# A minibinder against a Sel1 repeat protein from Panagrolaimus

The target was a Sel1 repeat family protein from Panagrolaimus sp. PS1159, and the sequence used may represent one domain of it.

Target sequence: MGGINEAQHALGLAYEYGIGINKDCQKAAKWYEKAVKKGFIASAYKLGELYSNGLGVEKSDIKAFYHFKFGADEGDTEAMINLANSYIIADGTEKL

The design began as an 82-residue minibinder: SAVERALSVYLFAIRVLIESRRMGSRELAAEIRELSRRIDGLGPPPDDPENREIFLELAAASRGLRAFLRARLRAVERREAQ

In silico complex, binder last:
Amino acid sequence: MGGINEAQHALGLAYEYGIGINKDCQKAAKWYEKAVKKGFIASAYKLGELYSNGLGVEKSDIKAFYHFKFGADEGDTEAMINLANSYIIADGTEKL
Amino acid sequence: SAVERALSVYLFAIRVLIESRRMGSRELAAEIRELSRRIDGLGPPPDDPENREIFLELAAASRGLRAFLRARLRAVERREAQ
């Protein structure tokens, strides 16, 4: 199982950046989603970035926050940093 | 597993791509030959539809990187001939 989620994440990166295959951010998001479902936490950060910027998916700050929080809860440092930034910038009015 | 072998070949291709910036033509050509051996050695795709898709896409990406590296090799060879 461990190798499958890493492979899915690698395909996400390959499609996001067009490394050896044609760039396709919609496919990148789908591969990252599959990797997250199999426990590959680094994909949560990438997926959050895609939703935050509307790359290959409909832009959604809510979905981006959700994925960053998932990654942060699982200990991913980049996700923790992005979650903290979200609280500082966007969240000052409703959540504190 | 077949997916793990395909991932390993793709990661090898990525490593060659990154390190090729420091290689002369003879070293790069040798790495491309090794990448070709690893691609040829992948064996058949697995029967499981999900794993088959992952396998085939990683193999295709590896071949795409090999094509890119072959083009880079030709550019390095031209530079060295000057």

The site lay near the target's N-terminus. It comprised a helical surface, including I4, E6, A7, Q8, L11, Y15, W31 and K38, and an adjoining loop carrying I19, G20 and I21. The binder faced it with helices 1 and 3. All structures and binding effects described here were predicted computationally, and none was measured.

Each mutant was made from, and compared with, the best design to that point, called the current lead.

## The helix 1 edge and the face of helix 3

It would seem that L11R with A67P raised predicted affinity over the starting design. Binder L11, on helix 1, had made no stable contact, whereas the longer, positively charged arginine formed a salt bridge with target E6. Binder Y10 also gained packing against target A14, and binder I14 against target I19. Position 67 on helix 3 had no lasting contact as either residue, so the salt bridge was the likelier source of the gain. Both changes were carried forward.

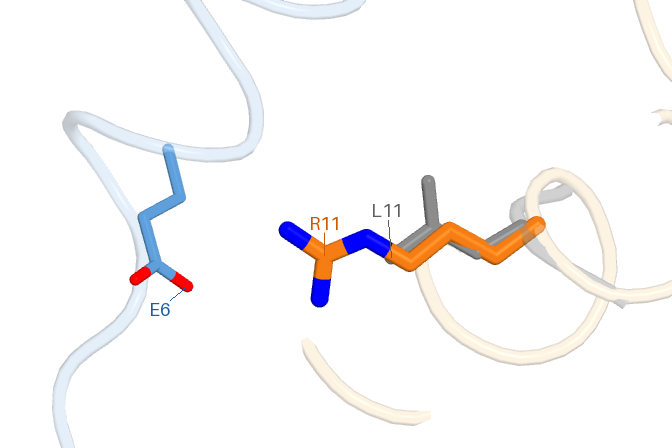
L11R near target E6, with the old side chain in gray, the new one in orange and the target in blue. Each close-up shows one of several predicted models, with close polar atoms joined by dashes; the text follows the consensus of the predictions, so the two can differ.

The predicted consequence of E50K, I54L and A60R, all on helix 3, was greatly weakened binding. Binder E50 had hydrogen-bonded to target Q8 and paired with target K38. Lysine kept neither contact and may have been repelled by K38. Binder L54 still met target Q8 and W31 but traded target L11 for I4 and A7, while binder E57 stopped packing on target Y15. New contacts from binder R60, a hydrogen bond to target Y15 and packing on I21, evidently did not compensate.

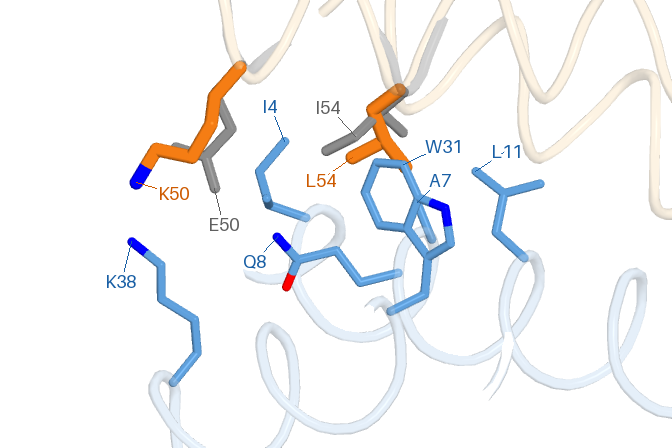
I54L and E50K with target I4, A7, Q8, L11, W31 and K38.

With E4W and E57I in place, the modelled binder plausibly bound the target far less well. Isoleucine at binder position 57 still packed on target L11 and Y15 but could not supply glutamate's hydrogen bond to Y15. Binder E4 had only grazed target G2 and G3, and tryptophan found no stable partner. Although binder A61 gained contact with target G20, binder E50 lost its bridge to target K38 and binder I54 its packing on target Q8.

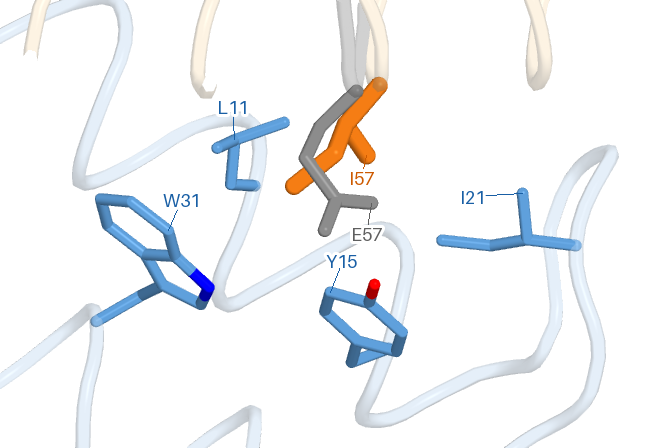
E57I with target L11, Y15, I21 and W31.

Seemingly, the E4L and E57F mutant had a far lower predicted affinity than the current lead. No reliable binding arrangement emerged, so its contacts could not be read. Phenylalanine at binder position 57 would add bulk beside target L11 and Y15 while again removing the hydrogen bond, although the change at peripheral position 4 could also have contributed.

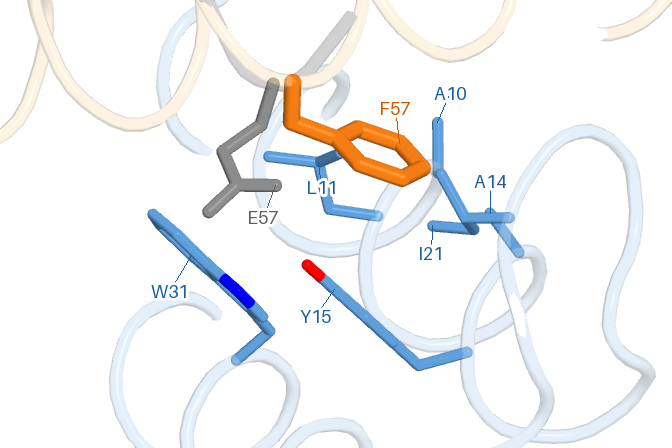
E57F overlaid on the earlier design's pose, with target A10, L11, A14, Y15, I21 and W31.

For E50Q, I54Y and A60D, computed binding deteriorated sharply against the current lead, and the complex could not be modelled with confidence. Glutamine removed the charge that binder E50 had offered to target K38. Tyrosine may have been too large for the space that binder I54 filled among target Q8, L11 and W31. Aspartate added a charge at position 60, which had lain just within reach of target G20 and I21.

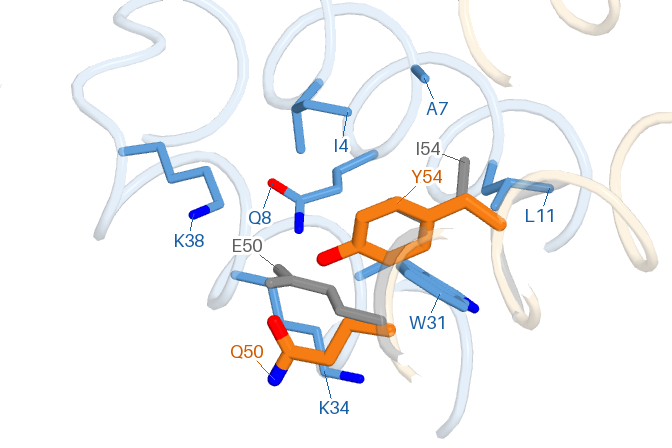
I54Y and E50Q placed on the earlier design's pose, with target I4, A7, Q8, L11, W31, K34 and K38.

Following R11K and I54L, the target was predicted to be bound less well than by the current lead. Binder K11 preserved the bridge to target E6, and binder L54 retained isoleucine's partners while adding target A7. Binder E50 switched from target K38 to K34, and binder E4 settled against target G3. These contacts did not clearly explain the loss, though leucine's different branching may have shifted how helix 3 sat.

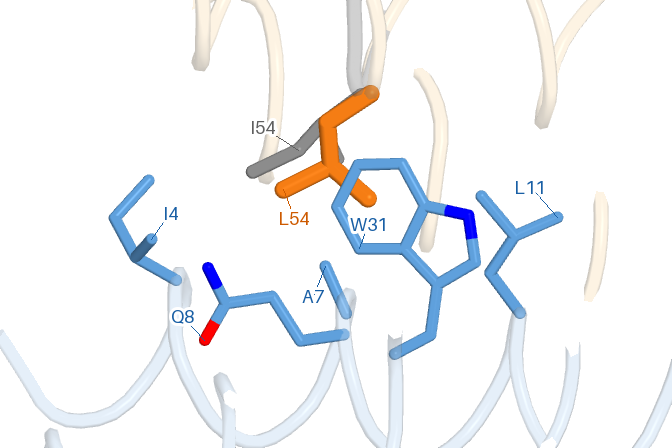
I54L with target I4, A7, Q8, L11 and W31.

## Helix 3, from the target loop to its helical surface

It would seem that E53Y, A61R and L65F left predicted affinity much lower. The mutant had no dependable placement on the target. In the current lead, binder E53 lay against target W31 and paired with K34, a pairing that tyrosine could not provide. Binder A61 rested on target I21, and binder L65 on target I19 and G20. Enlarging both side chains may have crowded this loop.

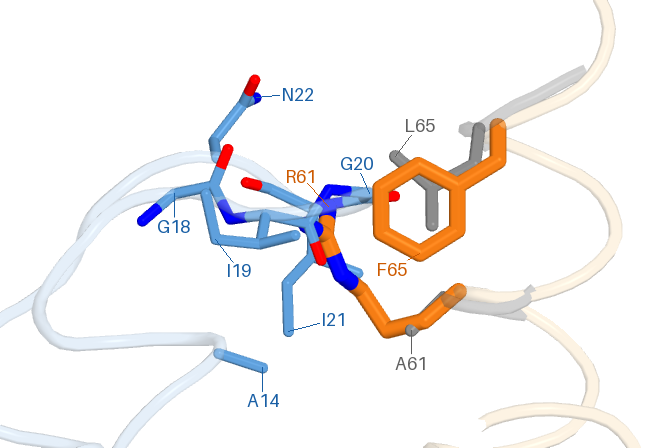
A61R and L65F superimposed on the earlier design's pose, with target A14, G18, I19, G20, I21 and N22.

The computed consequence of E50Y, E57D and L58I was severely weakened binding, with no trustworthy model of the complex. Tyrosine removed the charge that binder position 50 presented to target K38. Aspartate kept the charge at position 57 but shortened its reach toward target Y15, and isoleucine altered the shape that binder L58 had presented to target L11. Their individual effects could not be separated.

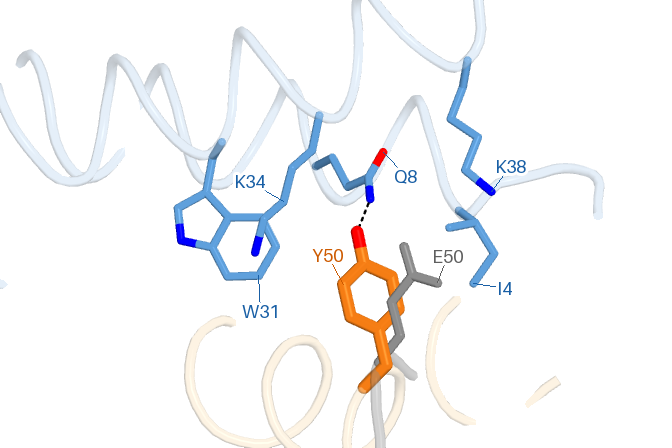
E50Y with target I4, Q8, W31, K34 and K38.

With N51E and L56R in place, the modelled binder plausibly bound the target better. Binder N51 had only brushed target I4, whereas glutamate packed against it, presumably through its additional methylene group. Position 56, also on helix 3, had no stable target contact before or after, so any benefit from arginine was probably indirect. This mutant became the current lead.

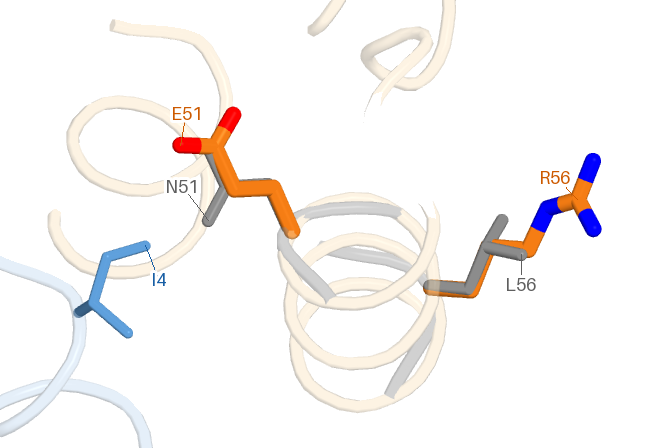
N51E and L56R with target I4, the old binder laid onto the new pose.

## Helix 1 and its partners on helix 3

Seemingly, the R11K, R21K and I54L mutant had a much lower predicted affinity than the current lead. Binder K11 again bridged to target E6, and position 21, in a binder loop, made no lasting contact. Leucine at position 54 exchanged target I4 for A7, and binder L58 lost its packing on target L11. This suggested a poorer fit of helix 3, although I54L was not tested alone.

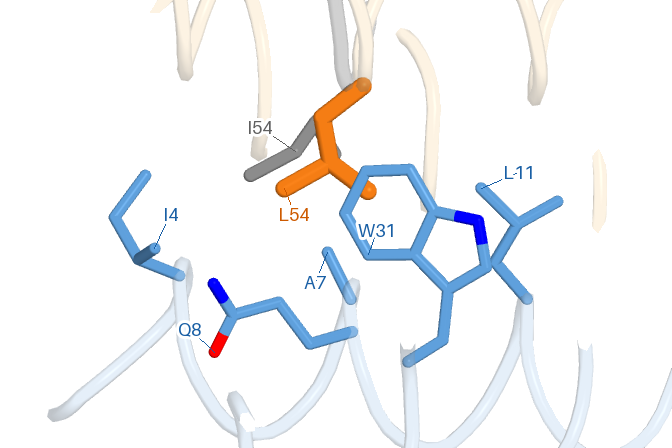
I54L among target I4, A7, Q8, L11 and W31.

For L7F and L17V, both on helix 1, computed binding deteriorated relative to the current lead. Binder L7 had packed on target E6 and A7, and phenylalanine extended this to G2 and A10. However, binder Y10 lost its packing on target A14, while position 17 had no stable contact in either form. The larger ring may have displaced helix 1, so that a broader contact did not mean a better fit.

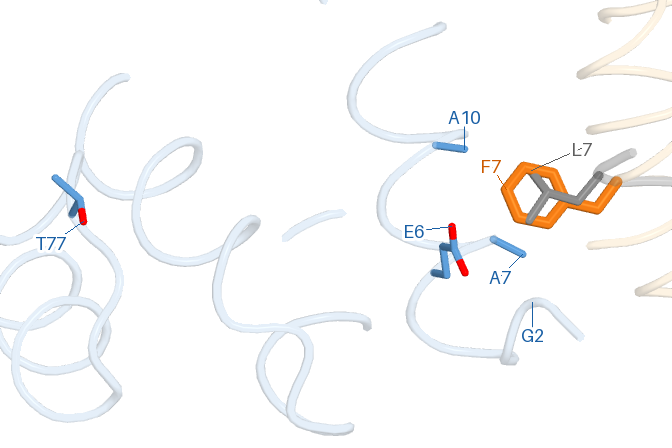
L7F with target G2, E6, A7, A10 and T77.

Following R11L and E53A, the target was expected to be bound more weakly than by the current lead. Restoring leucine at binder position 11 abolished the salt bridge with target E6, and alanine at position 53 was too short to retain glutamate's packing on target W31. Either loss could have accounted for the result.

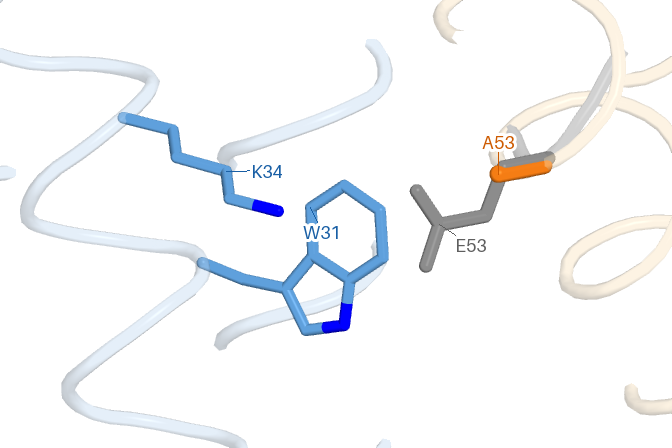
E53A with target W31 and K34.

It would seem that R11L with E51N lowered predicted affinity. Both changes restored starting residues: binder L11 offered nothing to target E6, and binder N51 only skimmed target I4. The decline was consistent with the earlier gains at these positions, without showing which mattered more.

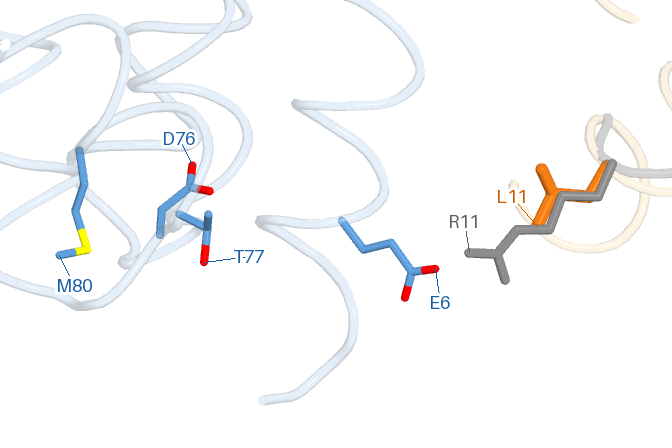
R11L with target E6, D76, T77 and M80.

## Around target Y15, W31 and the I19 loop

The predicted consequence of I14V, I18R and E57N was strengthened binding. Binder N57 preserved both the packing on target L11 and Y15 and the hydrogen bond to Y15, showing that this contact needed no charge. On helix 1, V14 only grazed target I19, as isoleucine had, and position 18 remained without a stable partner. Binder A61 gained packing on target G20, while binder Y10 lost it on target A14. The contacts did not clearly explain the improvement, and all three changes entered the current lead.

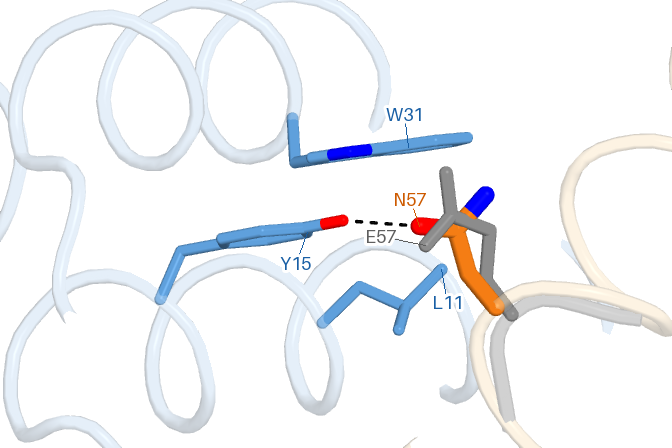
E57N with target L11, Y15 and W31.

With E4V and E53L in place, the modelled binder plausibly bound the target far more weakly. Binder L53 still packed on target W31 but could not form glutamate's salt bridge with K34. Binder V4 remained in glancing contact with target G2 and G3, and a hydrogen bond regained between binder E50 and target Q8 did not rescue the mutant. Hydrophobic contact alone appeared insufficient at position 53, though E4V may have shared responsibility.

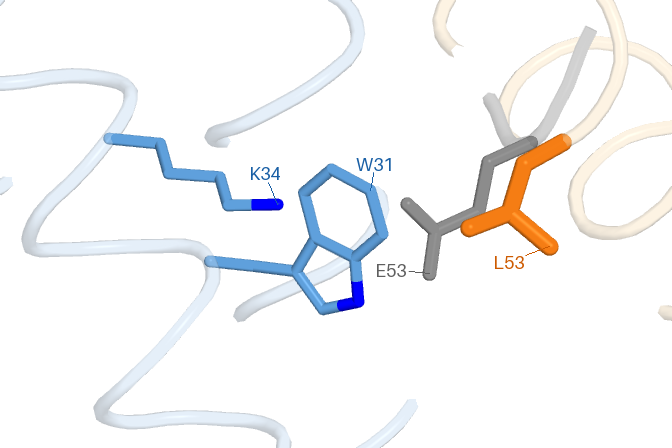
E53L with target W31 and K34.

Seemingly, the Y10K and E53Q mutant had a far lower predicted affinity than the current lead, and its position on the target was unresolved. Lysine replaced the rigid ring and hydroxyl of binder Y10, which had hydrogen-bonded to the backbone of target I19. Glutamine kept the approximate size of binder E53 but not its charge opposite target K34.

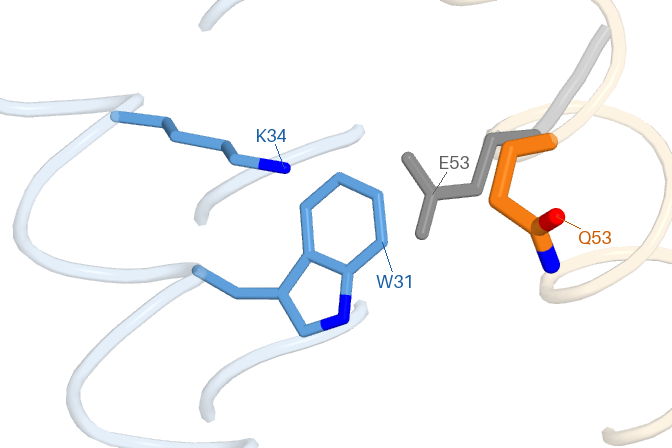
E53Q set on the earlier design's pose, with target W31 and K34.

For E51A and N57E, computed binding held roughly steady against the current lead. Binder A51 gave up most of the contact with target I4, while binder E57 made the same packing and hydrogen bond as asparagine. Unless the changes offset each other, packing from position 51 was dispensable and either polar residue served at 57. Neither change was retained.

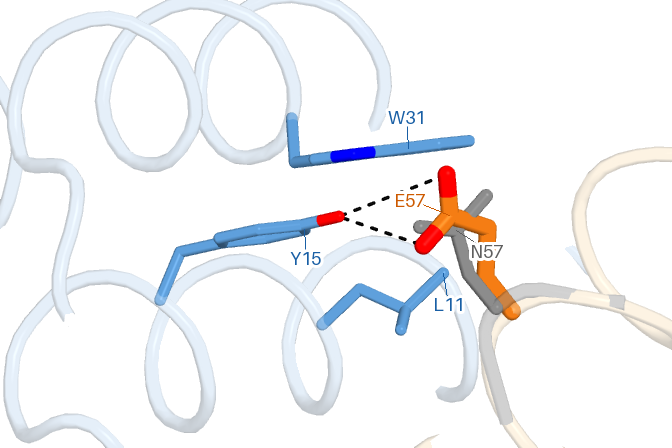
N57E with target L11, Y15 and W31.

Following Y10M and I54D, the target was predicted to be bound far less well than by the current lead, with no credible docked structure. Methionine lacked the hydroxyl that binder Y10 directed at the backbone of target I19. Aspartate put a charge where binder I54 had nestled among target I4, Q8, L11 and W31, a largely nonpolar setting in which shedding water would probably be costly.

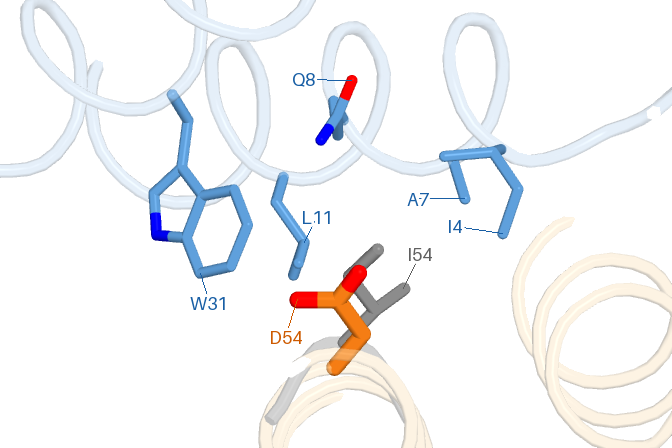
I54D mapped onto the earlier design's pose, with target I4, A7, Q8, L11 and W31.

It would seem that V14A with A61G left predicted affinity about where it was. Binder position 14 lost its marginal contact with target I19, and glycine at position 61 only brushed target G20 and I21, on which alanine had packed. These small contacts apparently contributed little, and the current lead was kept.

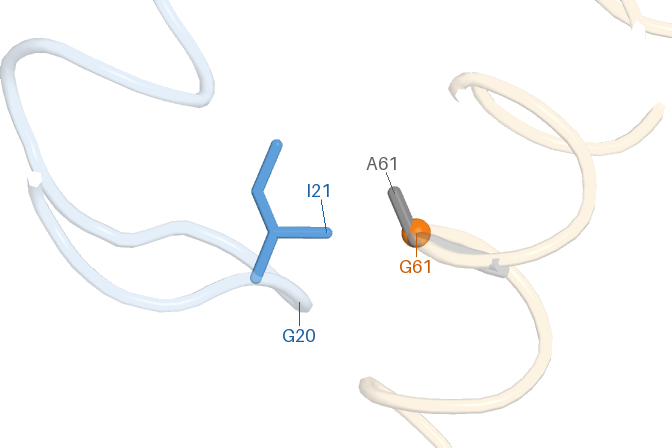
A61G with target G20 and I21, the old binder laid onto the new pose.

## The interface as a whole

The best design carried L11R, I14V, I18R, N51E, L56R, E57N and A67P. Its interface was modelled with confidence, and its predicted binding was far better than that of the starting design.

Final sequence: SAVERALSVYRFAVRVLRESRRMGSRELAAEIRELSRRIDGLGPPPDDPEEREIFRNLAAASRGLRPFLRARLRAVERREAQ

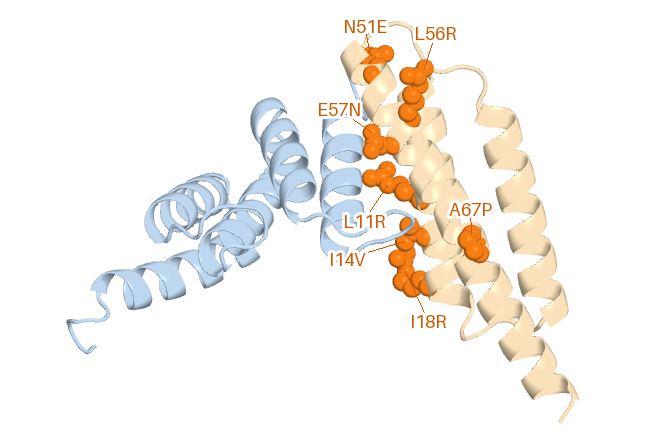
The final complex, with the target in pale blue, the binder in pale orange and side chains that differ from the start as orange spheres.

Because every mutant combined changes, preferences at single positions remained inferences. The predictions favored a compact hydrophobic center, with binder I54 against target I4, Q8, L11 and W31 and binder L58 against target L11. Binder V3, L7 and L65 extended the packing to target I4, A7 and the I19 loop, respectively.

Around this center, the predictions favored complementary charges: binder R11 opposite target E6, binder E50 opposite target K38, and binder E53 across target W31 toward K34. They also favored hydrogen bonds from binder Y10 to the backbone of target I19, and from asparagine or glutamate at position 57 to target Y15. Smaller residues appeared tolerable at binder positions 14, 51 and 61.

The predictions argued against replacing binder I54, even with leucine, and against removing the acids at 50 and 53 or the tyrosine at 10. Hydrophobic residues or aspartate at 57, and added bulk at 7, 61 or 65, likewise appeared only in mutants predicted to bind more weakly.